A methionine on a target helix lay at the heart of this site on limonene-1,2-epoxide hydrolase from Sphingomonadales, with loops and a further helical stretch completing the surface. The binder was a helical miniprotein of 63 residues. All structures and binding effects here were computed rather than measured, and they may be mistaken.

Target sequence: MTPIETIEAFIAAWGEYDLEKIYSFMADDIEWTDIPLSTVRGIDQVRAKIAMFPGVEACGFETHHIAANGNVVLTERTDWFEMKGKRRTIRVMGTFELDEEGKIAKWRDYLDSAEFQREFGDLAGG

Starting binder: SKKEAIEQAKLRFLKLLMDVYIEIKDKVTKKGQSEKVFKRIFRKELKKMRKEHKADLEYIENQ

Here is the predicted structure of the unmutated complex.
């Protein structure tokens, strides 16, 4: 698969919320960062990050634009999640770096942290 | 400004909350410990973080 096709399939796995398929696209030593929030490293920390948001009823990454430069894929998206009966959205610019095996080695989402707090902040009340 | 300082404090709290959650979950999982153990440890840390956050906001409000 081309780099773009790989990321489109990865996004589709998120749309299915198929966690094992999502993990299958990731390198064992993946770095996943939400700027300016947090970075997780490795699949164990990825699982922990996802576990922080239990009860996803549906989600999807609406991709507006996608482009590649070699092994780097760039996306403009609106990600949405239905959680606790409410649809939450976050606009992101995402960068994906694939390794030599075609796995996602680095994933950076650039987002507005105030928007994230408005949309998702109530979930921290736990 | 005071508004900006409050917004920055809320973002710092959110980032800390996420980092602490992930760290504790990872450690509990690696030790084979239960969700009950995770919740007990995280709730204790959450109480500390909320207390510090409240103090930060009170300091900013009094400037």
């Amino acid at each position: 698969m081309t780099p773009i096709e790989t990321i489109e399939a990865f996004i589709a796995a998120w749309g299915e919320y198929d966690l094992e398929k999502i993990y299958s696209f990731m390198a064992d030593d993946i770095e996943w960062t939400d700027i300016p929030l947090s970075t997780v490293r490795g699949i164990d920390q990825v699982r922990a990050k996802i576990a922080m948001f239990p009860g996803v009823e549906a989600c999807g990454f609406e991709t507006h634009h996608i482009a590649a430069n070699g092994n780097v894929v760039l996306t403009e998206r609106t990600d949405w999640f239905e959680m606790k009966g409410k649809r939450r959205t976050i606009r992101v610019m995402g960068t994906f770096e694939l390794d030599e095996e075609g796995k996602i080695a680095k994933w950076r989402d650039y987002l507005d942290s105030a928007e994230f707090q408005r949309e998702f902040g109530d979930l921290a009340g736990g | 400004s005071k508004k900006e300082a409050i917004e920055q404090a809320k973002l710092r709290f959110l980032k800390l909350l996420m980092d602490v959650y992930i760290e504790i979950k990872d450690k509990v999982t690696k030790k084979g410990q239960s969700e009950k153990v995770f919740k007990r440890i995280f709730r204790k840390e959450l109480k500390k973080m909320r207390k510090e956050h409240k103090a930060d906001l009170e300091y900013i409000e009094n400037q």

The binder's first helix supplied most of the interface. Its M18, Y21 and I22 surrounded that methionine, target M52, while its L11, L14 and L17 met target S113, F116 and A124, respectively. Mutations always refer to the binder, and each variant was compared with the reference, the best design up to that point.

Y21F with R50K was predicted to weaken binding. In the starting design, binder Y21 and R50 had hydrogen-bonded to the target backbone at A51 and G125, respectively. Phenylalanine lacks the hydroxyl for the first bond, a plausible cost, but the variant could not be placed reliably and neither mutation could be singled out.

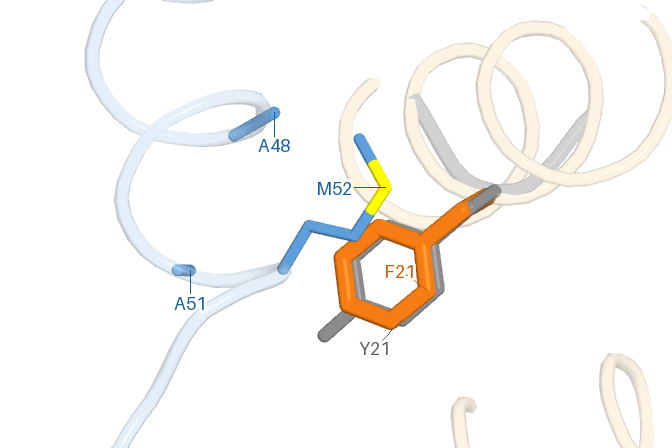
Y21F laid onto the earlier pose, with the old side chain gray, the new one orange and target A48, A51 and M52 blue. Each close-up shows one of several predicted models, with close polar atoms joined by dashes; the text counts only contacts that most of the models share.

L11F, Y21F and R50K together were predicted to strengthen binding, and all three entered the reference. Since the other two had lost as a pair, the gain belonged to L11F. Leucine had touched only target S113, whereas the larger ring also reached P36 and L37, probably covering more nonpolar loop surface. Binder K15 and D19 also gained hydrogen bonds to target S38.

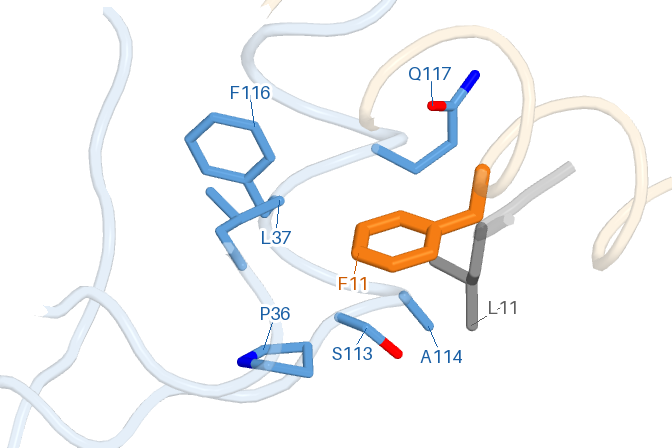
L11F among target P36, L37, S113 and F116.

Combining K10R, F11L and K27A was predicted to diminish binding greatly. No dependable pose emerged. Binder K10 had only grazed target Q117 and binder K27 had no lasting partner, so removal of the ring from target P36 and L37 was the likeliest cause.

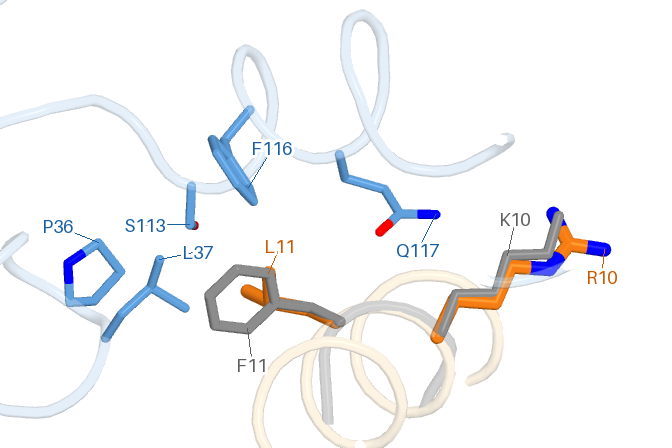
F11L and K10R laid onto the earlier pose, near target P36, L37, S113 and Q117.

K10G alone was predicted to weaken binding sharply. The lysine's faint contact with target Q117 hardly explained so large a loss, and the variant's placement was uncertain. Glycine's flexibility may have destabilized the binding helix.

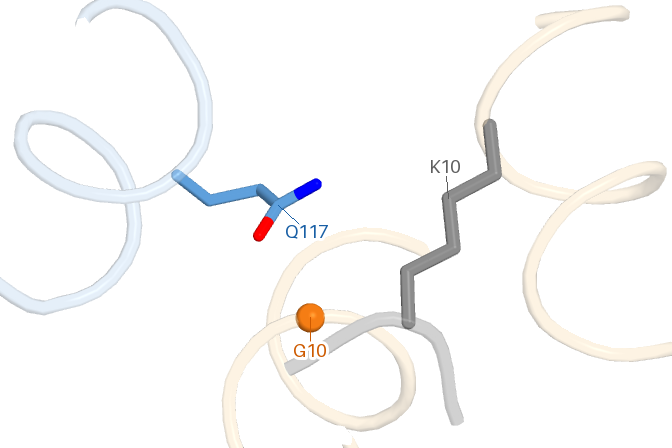
K10G beside target Q117.

The pair F11N and K15W was predicted to diminish binding severely. Binder F11 and K15 had both rested against target L37, and the lysine had bonded to target S38. A small polar asparagine could have uncovered this loop, or a bulky tryptophan crowded it, but no reliable structure showed either.

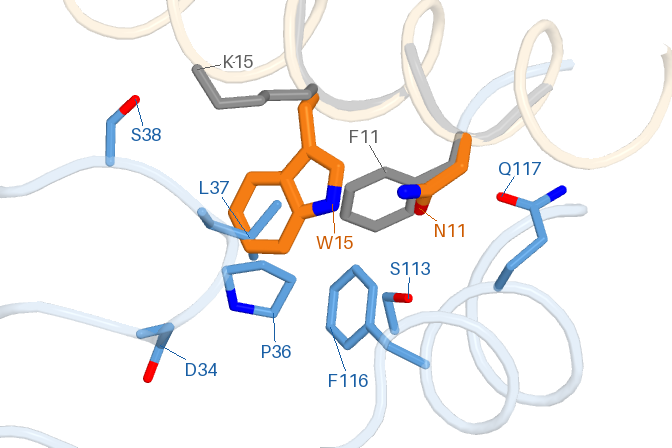
F11N and K15W laid onto the earlier pose, near target P36, L37, S38 and S113.

F21Y was predicted to boost binding and was carried forward. Both rings lay against target A51 and M52, but tyrosine restored the hydrogen bond to the A51 backbone, and binder M18 gained contact with target F53. The hydroxyl apparently added a polar anchor without sacrificing packing.

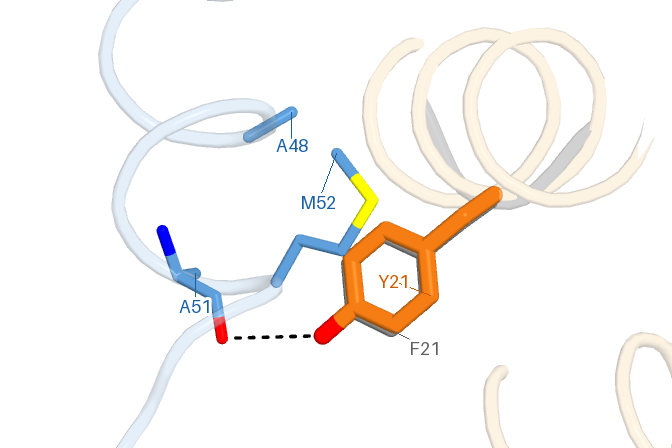
F21Y beside target A48, A51 and M52.

D26V with R50 restored by K50R was predicted to strengthen binding, making this variant the reference. The aspartate had hydrogen-bonded to target Q45 but sat near the negative charge of target D44. Valine gave up the bond, stayed against Q45 and presumably relieved the repulsion. On the binder's second helix, arginine brushed target A124 and G125, where lysine had made no stable contact. Either mutation could have contributed.

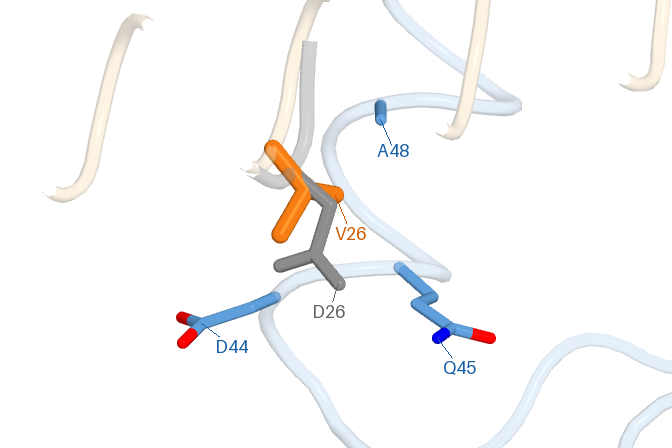
D26V beside target D44, Q45 and A48.

I22E was predicted to weaken binding drastically. The isoleucine had nestled among target V40, Q45, A48, K49 and M52. Although the variant gave no trustworthy pose, burying a carboxylate among their nonpolar atoms would probably be costly, even with a lysine nearby.

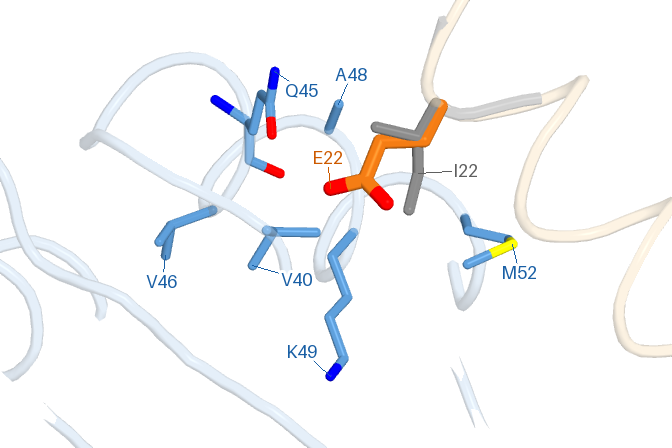
I22E laid onto the earlier pose, among target V40, Q45, A48, K49 and M52.

A variant carrying I22L, K25T and R50A was predicted to diminish binding greatly. Leucine branches differently and may have fitted the isoleucine's niche poorly. However, the mutations also replaced the lysine lying on target A48 and the arginine near target G125, and with the placement uncertain, the cause stayed unresolved.

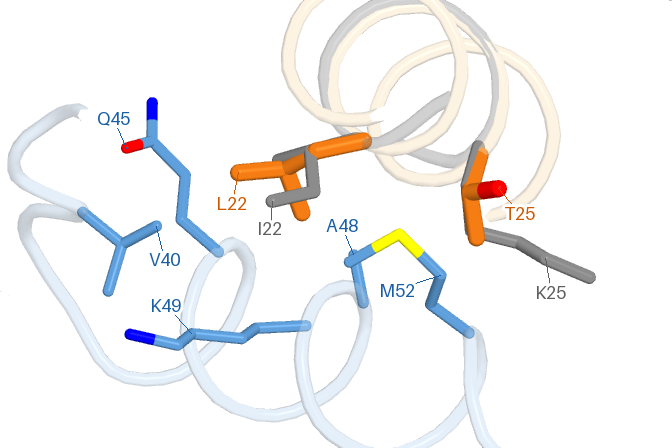
I22L and K25T laid onto the earlier pose, near target Q45, A48, K49 and M52.

Together, L14M and R50L were predicted to weaken binding substantially. Methionine kept the leucine's contact with target F116 but lost Q117, and binder position 50 no longer reached the target. Binder K15 also lost its bond to target S38, and binder M18 its contact with F116, suggesting a disturbance that spread along the helix.

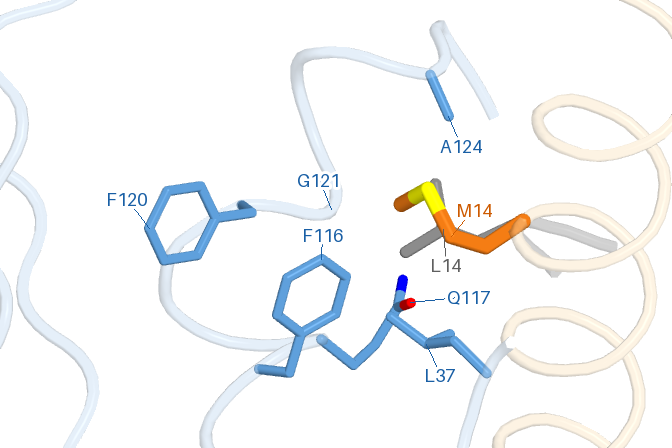
L14M near target L37, F116, Q117 and F120.

L17V was predicted to boost binding and joined the reference. Valine touched target A124 just as leucine had, while binder F13 gained contact with target G126 and binder L14 with target G121. The shorter side chain may have let the helix settle closer to these small residues.

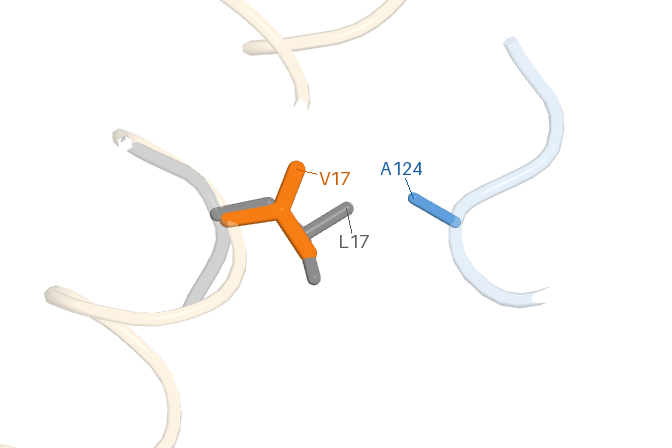
L17V beside target A124.

With D19N, binding was predicted to weaken sharply. Both side chains hydrogen-bonded to target S38, and binder K15 even gained a bond to the backbone of target L37, so the contacts did not explain the loss. The negative charge itself may have mattered.

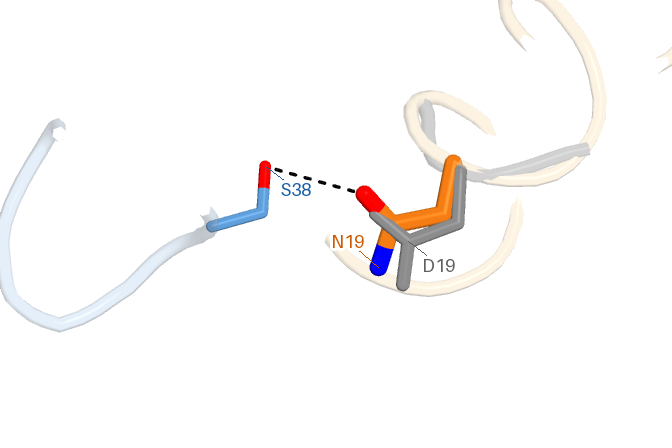
D19N beside target S38.

F11L combined with L14N was predicted to diminish binding severely. Binder position 11 withdrew from target P36 and L37 and only skimmed S113, while position 14 left target F116 and G121 and scarcely met Q117. Binder V17, M18 and D19 lost contacts too, consistent with a broad loosening once both hydrophobic anchors were altered.

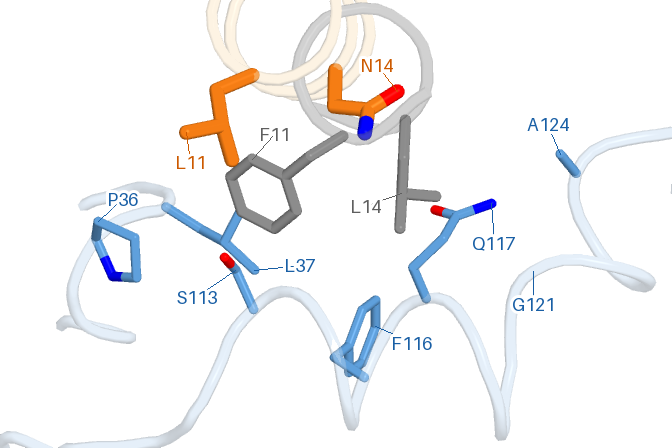
F11L and L14N near target P36, L37, S113, F116, Q117 and G121.

On its own, L14K was predicted to weaken binding greatly. Lysine touched target A124 in place of F116, Q117 and G121, and binder K10 and F13 lost their partners. The charged side chain seemed unable to use the leucine's largely nonpolar seat.

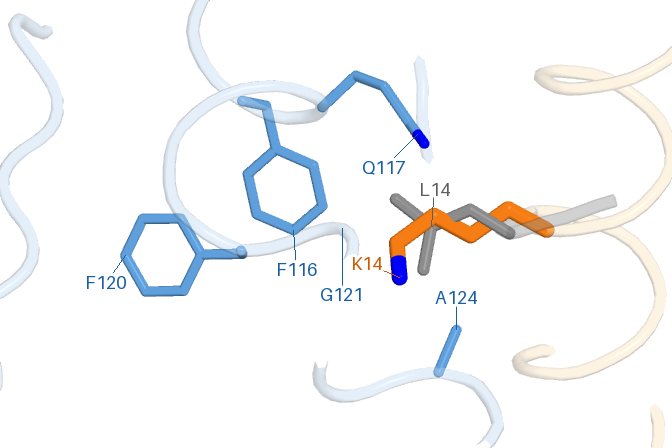
L14K near target F116, Q117, G121 and A124.

K10R was predicted to leave binding essentially unchanged, and the reference kept its lysine. Either long, positive side chain lay against target Q117. This suggested that K10R had contributed little to the earlier loss alongside F11L and K27A.

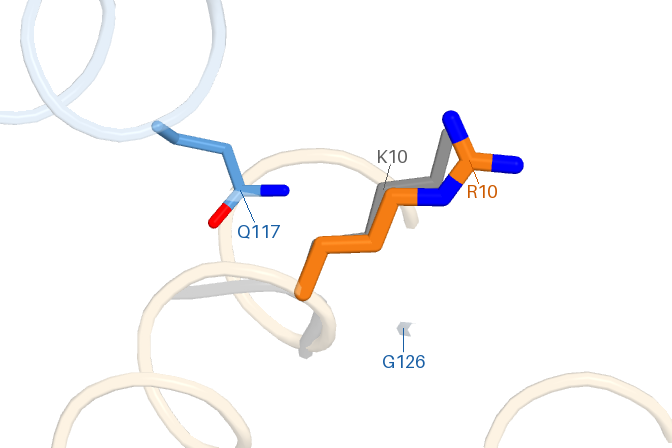
K10R near target Q117 and G126.

The mutation K15Y was predicted to diminish binding steeply. Tyrosine kept the lysine's contact with target L37 and added S38, but binder F13 and V17 parted from target A124, and binder L14 from target G121. Accommodating the ring may have tilted the helix away from that side of the site.

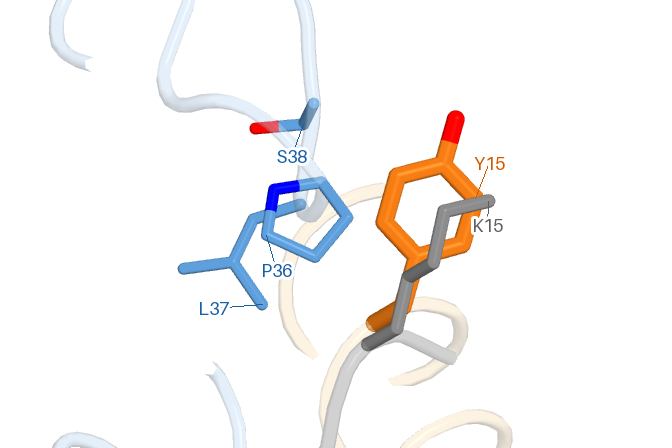
K15Y beside target P36, L37 and S38.

M18F, D19N and K25I in combination were predicted to weaken binding greatly. Binder M18 had bridged target L37, M52 and F116, while binder D19 and K25 had met target S38 and A48, respectively. The variant could not be positioned with confidence. D19N alone had already been very costly, so little could be concluded about the other two mutations.

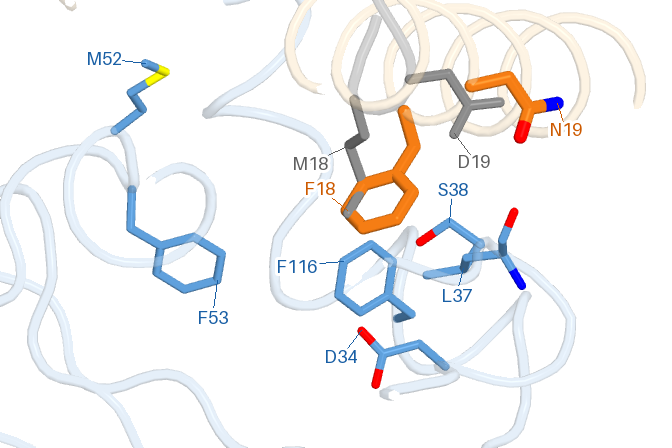
M18F and D19N near target L37, S38, M52 and F116.

The best design overall was the reference established by L17V. It differed from the start by L11F, L17V and D26V, had a confidently modelled interface, and was predicted to bind far more strongly.

Final binder: SKKEAIEQAKFRFLKLVMDVYIEIKVKVTKKGQSEKVFKRIFRKELKKMRKEHKADLEYIENQ

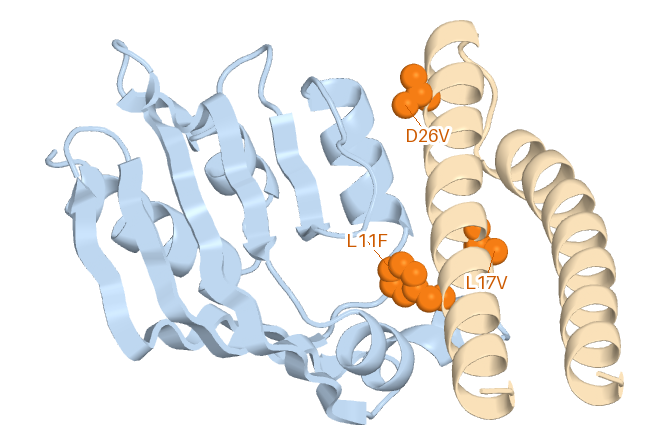
The whole final complex, with the target pale blue, the binder pale orange and side chains that differ from the start as orange spheres.

The predictions favored a binder helix with a closely fitted hydrophobic face. Its aromatic F11 covered target P36 and L37, its L14 sat against target F116, its M18 spanned the middle, and its I22 filled the niche beside target M52. At binder position 17, compact valine was preferred to leucine opposite target A124. The favored polar anchors were a tyrosine at 21, bonded to the backbone of target A51, and an aspartate at 19, bonded to target S38. Binder position 10 accepted lysine or arginine, and an uncharged valine at 26, near target D44, was favored in company with arginine at 50.

The predictions argued against lysine at binder position 14, glutamate at 22, glycine at 10, tyrosine at 15 and asparagine at 19. More broadly, they favored keeping charge out of the nonpolar seats and choosing side chains that let the helix rest on both sides of the site at once.